# Tuning a minibinder against a DUF1653 domain-containing protein

The target is a DUF1653 domain-containing protein from Dorea: MEKAEWKKEIDALLSSGTITDSDIEDYISKHPEIRGRDVWYYISELTAPEECKGCVHIQMSGIYPCNVCKRRNILSDYYKESVASHNSQLISHSAVNGRVVRPGQIYRHFKGNIVRVLQVAQNSELPGQYSVVYECGNSKTVWCRPYDMFLSEVDHEKYPNVTQKYRFELVKE

The starting design is a 63-residue minibinder: SPEDERMLDILDVEWGALFLRLRAMVRELEARGLPANENATYREIHRIFLEVSRQIDAIRQKD

Folding the sequences together gives this model.
Amino acid sequence: MEKAEWKKEIDALLSSGTITDSDIEDYISKHPEIRGRDVWYYISELTAPEECKGCVHIQMSGIYPCNVCKRRNILSDYYKESVASHNSQLISHSAVNGRVVRPGQIYRHFKGNIVRVLQVAQNSELPGQYSVVYECGNSKTVWCRPYDMFLSEVDHEKYPNVTQKYRFELVKE
Amino acid sequence: SPEDERMLDILDVEWGALFLRLRAMVRELEARGLPANENATYREIHRIFLEVSRQIDAIRQKD
């Protein structure tokens, strides 16, 4: 699969030597077609230690909690917090597109956010209808989405430039 | 929607300014041996950064 052109340019920029935050801002200012937040998310993940793969905080390089995390600093291990909290009894649910959602799983939304599944809940007003309750790591906001929609494919007519097949792709069990 | 995209453009600018300010504050305070996340100004700016992030997510969660 081909890497996006701007990602290749960022790779080259980072390889050219000592690169400051100001250098990255200069790049972003010259490419108004690219959202600067996406560039920073990419850089944060690219520069993360290997042991940070699957961490819901991976996009927060250089700020809380990553600045105090023992994997990027010496104080505390926020990776364990990312994957261990809010454990619930596993409930068997119907597969959608051959996939099943379980509490604790980490997914990437096709717009780039990393999320952690908190629970699968049944709608008390419409029994038999389930929603995935999840936390967005970038904002710490809790959301819900219908179970079938969570596991569904990206609408590529609406988003023709998105290469991700599913709306949420599993990053970590 | 075109209106949502315009709002995202505005919010992304605010996000970037806050993100960089937070990164700079961490570098400056930790170079002095001070815990950035206990600094009152850092905590207030970080709170605002999270609110901007929530507004971005609210728009993007429409899909």

All structures here are computed, and each effect on binding is a judgment drawn from a modelled interface, not a measurement.

## Variant 1

Is changing binder Arg60 to Asn expected to increase affinity for the target? Yes, an increase is expected. In the binder's second helix, Arg60 touches target Lys111 but holds its positive charge close to target Arg35 and Arg37. Neutral Asn still packs and hydrogen-bonds with Lys111, so relief from repulsion is the likely benefit. This variant becomes the template, the best design so far, on which further mutations are made and judged.

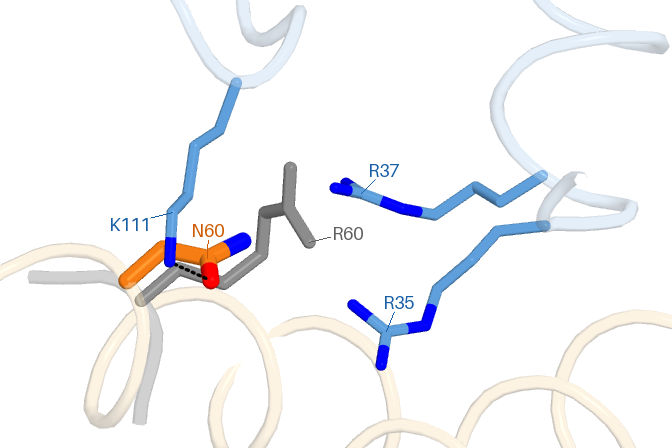
Arg60 to Asn, with the old side chain in gray, the new one in orange, and target Arg35, Arg37 and Lys111 in blue. Dashes in these pictures mark polar contacts in a single prediction; the discussion ignores those that don't recur across predictions.

## Variant 2

Would I regret ordering Asn37 to His, in the binder's connecting loop? Not really; predicted binding is about the same. Either side chain rests against target Tyr64, while binder His46 loses its contact with that ring. The template keeps Asn for now.

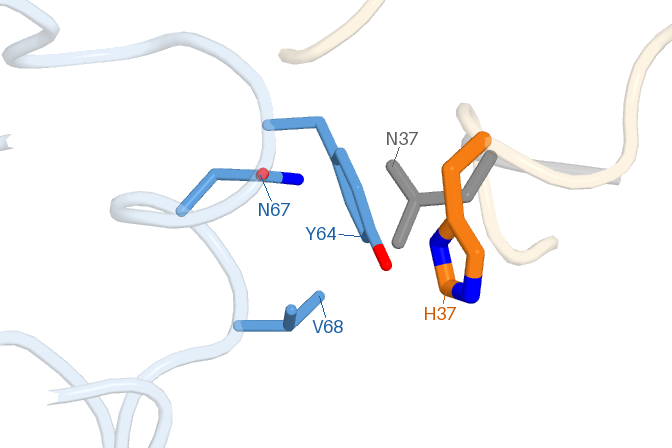
Asn37 to His beside target Tyr64, Asn67 and Val68.

## Variant 3

Do Leu20 to Phe, Asn37 to His and Gln61 to Ala strengthen the binder's hold? Yes, the modelled hold is stronger, and all three enter the template. In the first helix, Phe20 keeps the leucine's contacts with target Asp21, Glu25 and Trp40 and also reaches Ile24 and Ile28. Ala61 preserves packing on target Trp143 and a backbone hydrogen bond to Arg145. His37 made little difference alone, so fuller hydrophobic packing by Phe20 is a plausible explanation, though this variant does not isolate it.

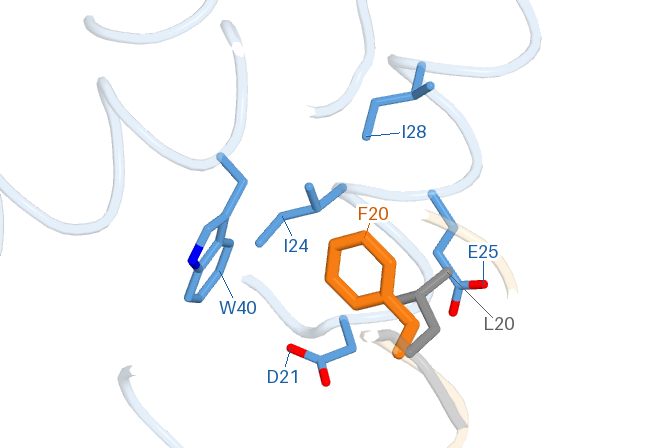
Leu20 to Phe among target Asp21, Ile24, Glu25, Ile28 and Trp40.

## Variant 4

Would Gly16 to Val with Ser53 to His leave the design binding any differently from the template? Yes, more strongly, according to the prediction. Gly16 has no steady contact, whereas Val packs against target Ile28 and Gly36. In the second helix, position 53 trades contact with target Ser139 for a hydrogen bond to Arg37 and packing on Met60. Either larger side chain could help by filling space, and both join the template.

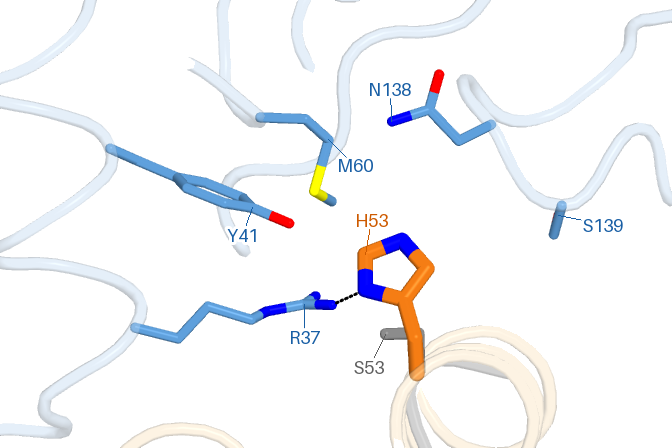
Ser53 to His near target Arg37, Met60 and Ser139.

## Variant 5

Are Arg23 to Leu, Glu30 to Arg and Lys62 to Phe expected to raise affinity? No; a decrease is expected, and the template stays. Leu23 retains the packing but cannot reproduce the arginine's salt bridge to target Asp21 or its hydrogen bond to the Ser61 backbone, which may be the main cost. Arg30 still bonds to target Asn67, now through that residue's backbone, and position 62 only grazes target Arg145 either way.

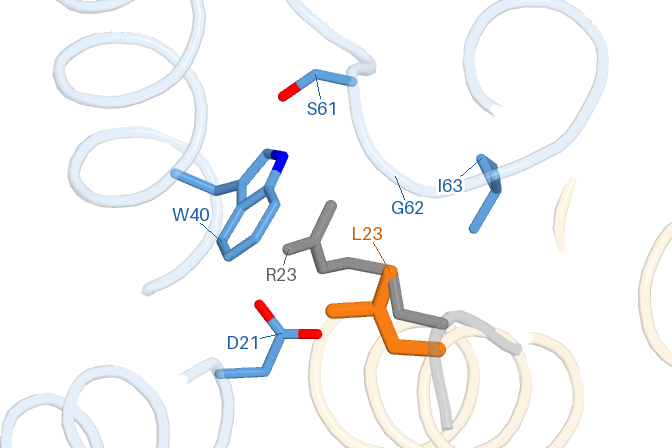
Arg23 to Leu beside target Asp21, Trp40, Ser61, Gly62 and Ile63.

## Variant 6

Is His37 to Glu an order I'd regret? Not really; computed binding hardly moves. Glu keeps the contact with target Tyr64 and adds a hydrogen bond to Asn67, but binder Tyr42 and His53 each lose a packing contact, perhaps offsetting the gain. His37 stays.

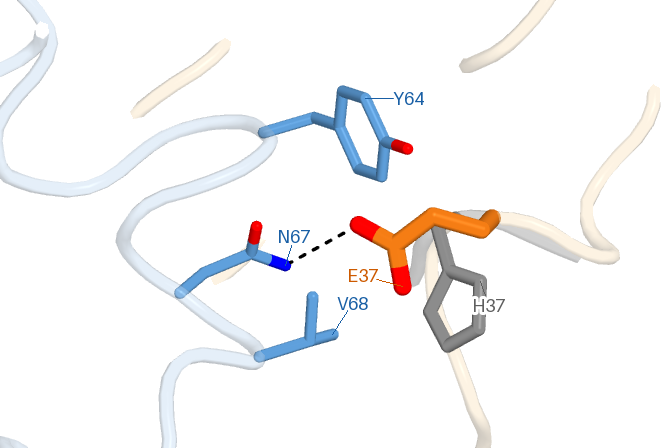
His37 to Glu near target Tyr64 and Asn67.

## Variant 7

Does pairing Phe20 to Leu with His46 to Met tighten the grip on the target? No, predicted binding gets much weaker. Leu20 falls short of target Ile24, and Met46 packs on target Ile63 instead of Tyr64. Binder His53 also swaps its hydrogen bond from target Arg37 to Tyr41. Either mutation could be responsible, and neither is kept.

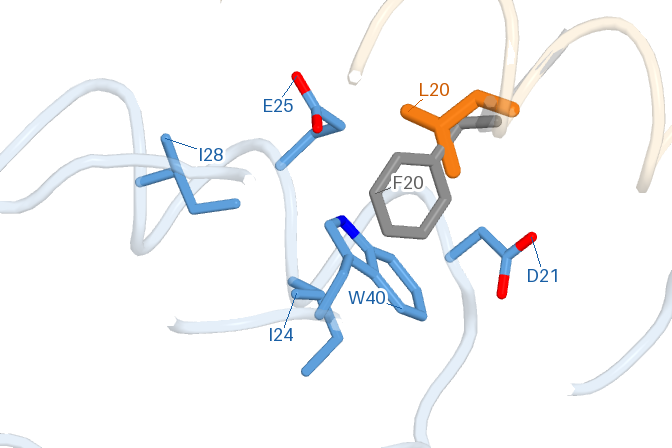
Phe20 to Leu near target Ile24, Ile28 and Trp40.

## Variant 8

Would Trp15 to Leu, Ile56 to Leu and Ala58 to Gly make any difference? Yes, the design is predicted to bind far more weakly, so the template stands. The broad Trp15 ring lies against target Arg37, Trp40 and Tyr41, while Leu only brushes the first two. Gly58 gives up most of the contact with target Trp143, though Leu56 still packs on Arg37. Lost surface coverage probably matters, and glycine may also loosen the helix.

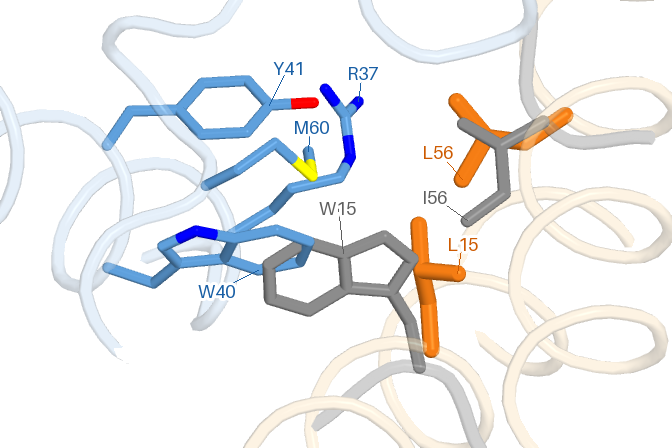
Trp15 to Leu and Ile56 to Leu around target Arg37, Trp40 and Tyr41.

## Variant 9

Should Phe20 to Leu, Glu38 to Lys and His53 to Asn increase affinity? No; a decrease is expected, and none is adopted. Leu20 again misses target Ile24. Asn53 lies against target Asn138 and Ser139, without the histidine's links to Arg37 and Met60. Loop position 38 has no lasting contact before or after, so the other two mutations are the likelier causes.

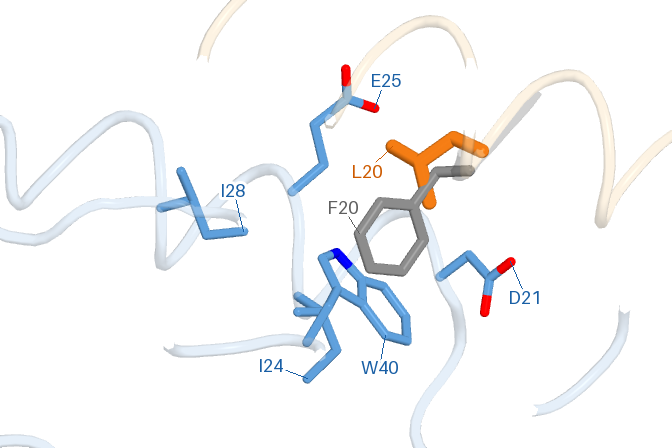
Phe20 to Leu with target Asp21, Ile24, Glu25 and Trp40.

## Variant 10

Would I be sorry to have ordered Phe20 to His with Asp63 to Asn? Probably; modelled binding gets much worse. The more polar His20 hydrogen-bonds to target Glu25 but loses Ile24. At the binder's tail, Asp63 forms salt bridges with target Lys111 and Lys158 and hydrogen bonds with Arg145, Tyr159 and Arg167. Neutral Asn keeps only packing on Lys111. Both losses could contribute, and the template is unchanged.

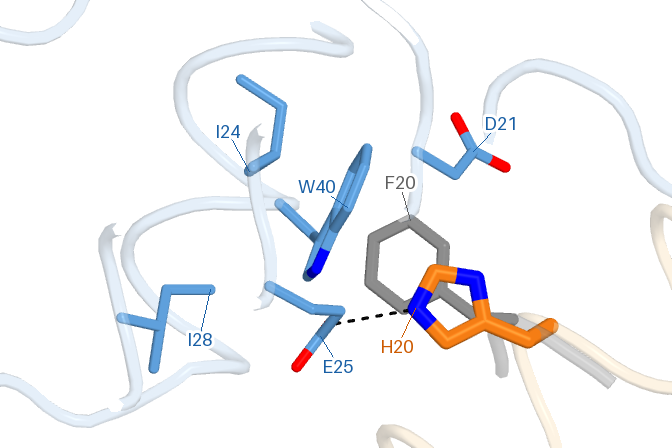
Phe20 to His near target Ile24, Glu25 and Trp40.

## Variant 11

Do Asp12 to Gln and Tyr42 to Ile strengthen the hold? No, predicted binding is far weaker, and both are dropped. In the template, Asp12 packs on target Arg35 and hydrogen-bonds to the backbone of Gly36 and Arg37, while Tyr42 packs on target Tyr64 and bonds to its backbone. Gln is longer and uncharged, and Ile has no hydroxyl. The variant cannot be placed reliably on the target, so its new contacts are unknown.

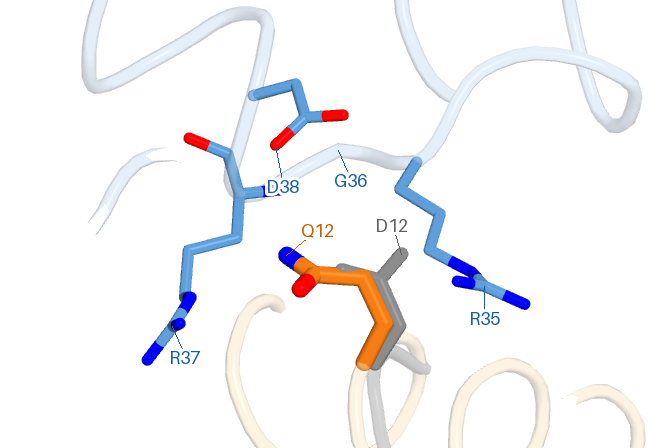
Asp12 to Gln, laid onto the template's pose, near target Arg35, Gly36 and Arg37.

## Variant 12

Would Val16 to Met with His53 to Ser bind differently from the template? Yes, more weakly in the prediction, so neither is kept. Met16 touches target Gly36 and Arg37 but leaves Ile28. Ser53 sits by target Asn138 and Ser139, giving up Arg37 and Met60, and binder Asp57 loses its salt bridge to Arg37. This hints that Val16, His53 or both fit their sites better.

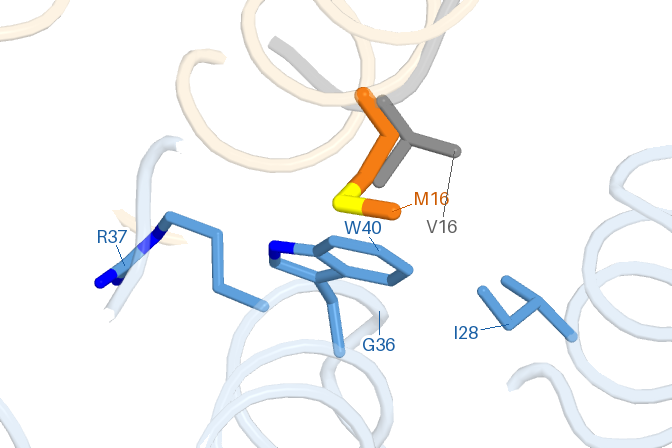
Val16 to Met near target Ile28, Gly36 and Arg37.

## Variant 13

Are Leu8 to Gly and Asp57 to Gly expected to improve affinity? No; a large decrease is expected, and the template holds. These mutations remove the side chains that let Leu8 pack on target Arg35 and Asp57 bond to target Arg37 and Asn113. A glycine in each helix may also destabilize the binder. No trustworthy bound arrangement emerges to tell these explanations apart.

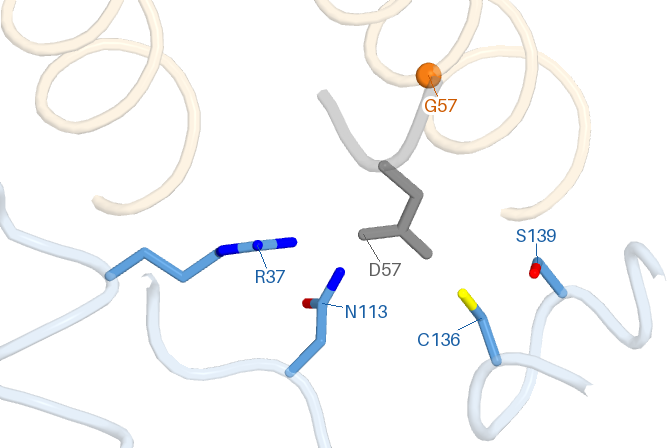
Asp57 to Gly, laid onto the template's pose, near target Arg37 and Asn113.

## Variant 14

Is Glu30 to Gln something I'd regret ordering? Not really; predicted binding is essentially unchanged. Late in the first helix, both side chains hydrogen-bond to target Asn67, suggesting that the charge is dispensable. The template keeps Glu.

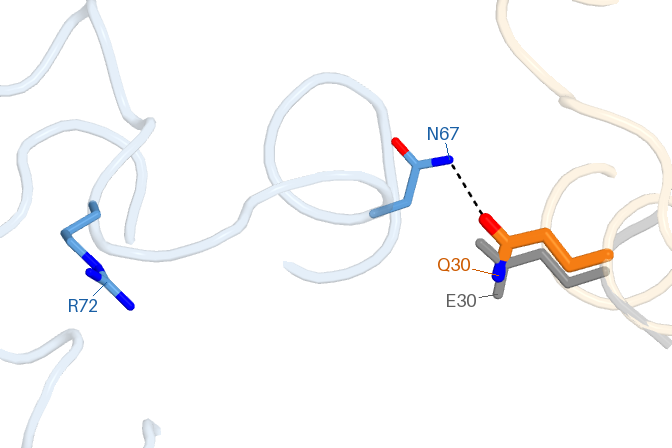
Glu30 to Gln near target Asn67 and Arg72.

## Variant 15

Does Asp57 to Asn strengthen the binder's grip? No, computed binding stays roughly where it was. The salt bridge to target Arg37 becomes a hydrogen bond, and the bond to Asn113 survives. A neutral polar group of the same shape seems sufficient, although Asp stays in the template.

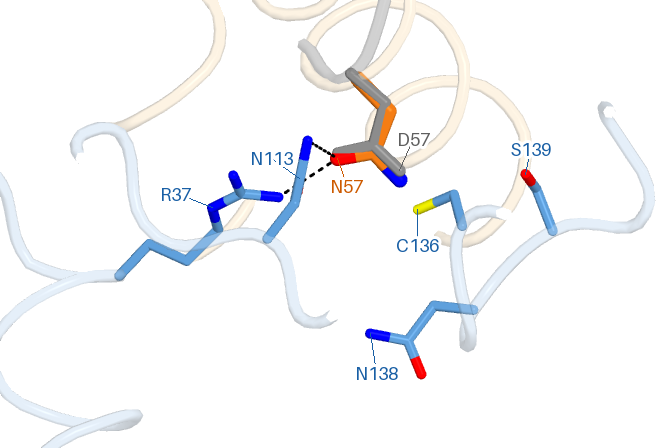
Asp57 to Asn with target Arg37 and Asn113.

## Variant 16

Would Asp9 to Glu, Phe19 to Tyr and His37 to Gly alter binding? Yes, it is predicted to be much weaker, and all three are discarded. Tyr19 keeps its packing on target Trp40, Met60 and Ile63 and adds hydrogen bonds to Trp40 and the Ser61 backbone. However, Gly37 loses target Tyr64, Glu9 loses the salt bridge to target Arg35, and binder Glu5 and Leu8 let go of Arg35 too. New hydrogen bonds evidently do not guarantee a better design.

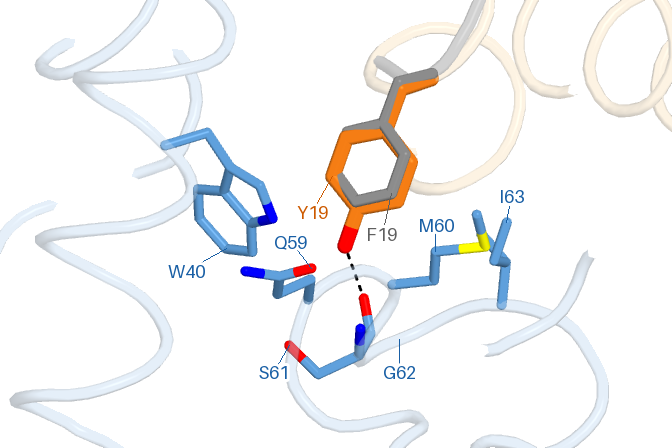
Phe19 to Tyr among target Trp40, Met60, Ser61 and Ile63.

## Variant 17

Is Phe20 to Leu, on its own, expected to increase affinity? No; a large decrease is expected, so Phe stays. Leu loses target Ile24, and binder Asp12 trades its hydrogen bonds to the target's Gly36 and Arg37 backbone for salt bridges with Arg35 and Arg37. The larger ring may both fill its site and help seat the first helix. This mutation could account for the drop in variant 7, though the contacts do not explain why variant 9 suffers less.

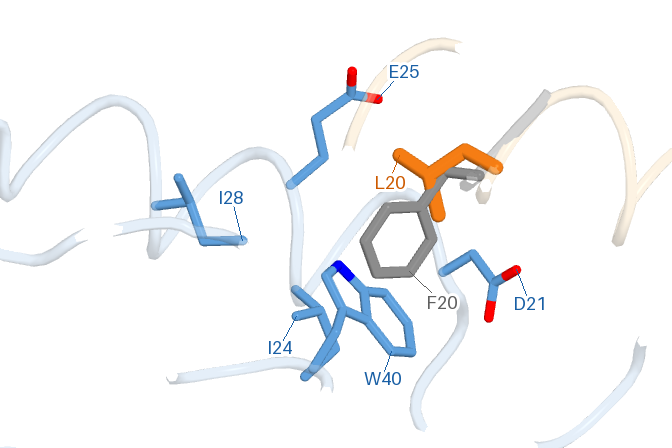
Phe20 to Leu beside target Asp21, Ile24, Glu25, Ile28 and Trp40.

## Variant 18

Would I regret ordering Asp57 to Phe with Asp63 to Arg? Probably; predicted binding gets worse, and neither is carried forward. Phe57 abandons the bonds to target Arg37 and Asn113 and only skims Glu125. Arg63 loses the whole network around target Lys111 and Lys158 and ends up near Arg35, another positive charge. Both swaps look poorly suited to these basic surroundings.

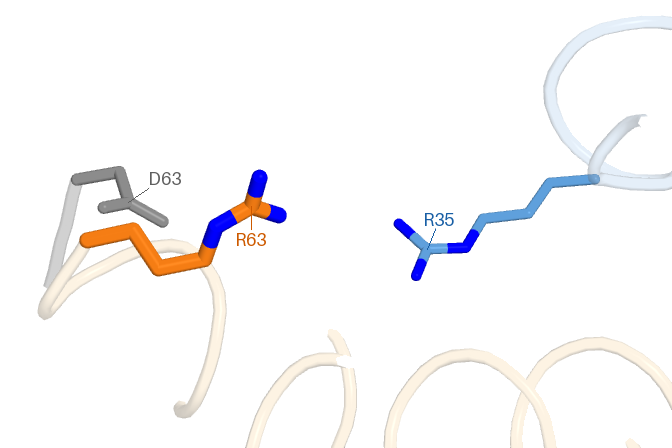
Asp63 to Arg near target Arg35, with the old binder laid onto the new pose.

## Variant 19

Does Ile56 to Val strengthen the hold on the target? No, modelled binding stays about level. Val still packs on target Arg37 from the second helix, so the extra carbon of Ile appears to add little. The template keeps Ile.

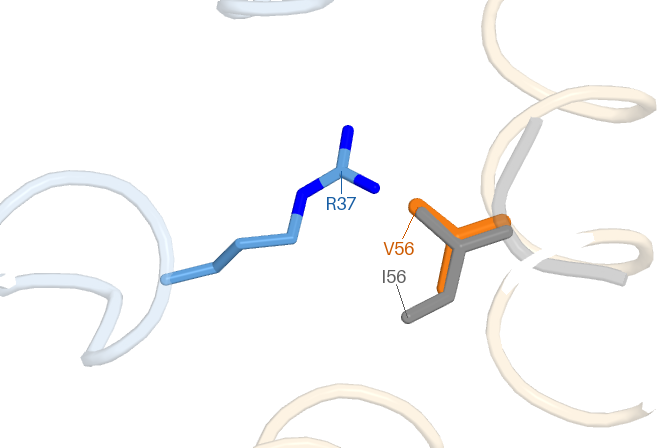
Ile56 to Val against target Arg37.

## What this target wants

The best design is variant 4, which carries Gly16 to Val, Leu20 to Phe, Asn37 to His, Ser53 to His, Arg60 to Asn and Gln61 to Ala. It has a confidently modelled interface and is predicted to bind far better than the starting design.

Its sequence is: SPEDERMLDILDVEWVALFFRLRAMVRELEARGLPAHENATYREIHRIFLEVHRQIDAINAKD

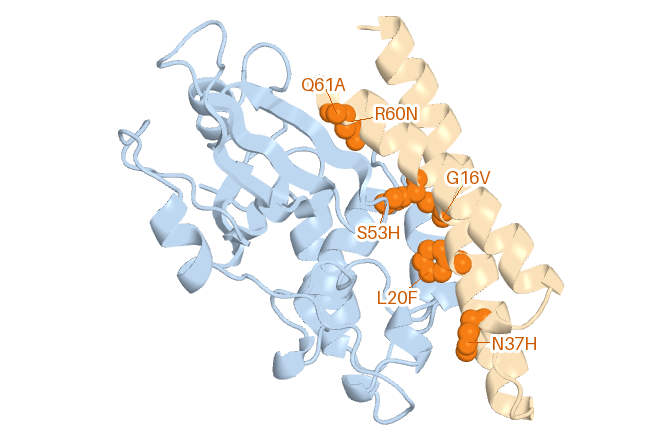
The final complex, with the target in pale blue, the binder in pale orange and the side chains that differ from the start as orange spheres.

The predictions favor substantial hydrophobic side chains along the binder's first helix. Phe20, reaching target Ile24 and Trp40, has the clearest support. Binder Trp15, Val16 and Phe19 extend that packing across target Ile28, Trp40, Tyr41 and Ile63, although they were changed only alongside other mutations.

Around the target's basic residues, the predictions favor acidic or neutral polar partners: binder Asp9 and Asp12 by target Arg35, His53 and Asp or Asn57 by target Arg37, Asn60 by target Lys111, and Asp63 between target Lys111 and Lys158. Binder Arg23 supplies the opposite charge to target Asp21, and binder Tyr42 and His46 cover target Tyr64. Of these, only positions 57 and 60 were changed alone.

There is some latitude for Glu or Gln at binder position 30, Asn, His or Glu at 37, and Ile or Val at 56. The predictions argue against Leu in place of Phe20 and against Arg at 60. Less directly, they also discourage a positive charge at 63, a smaller side chain at 15, and glycine in place of residues that touch the target.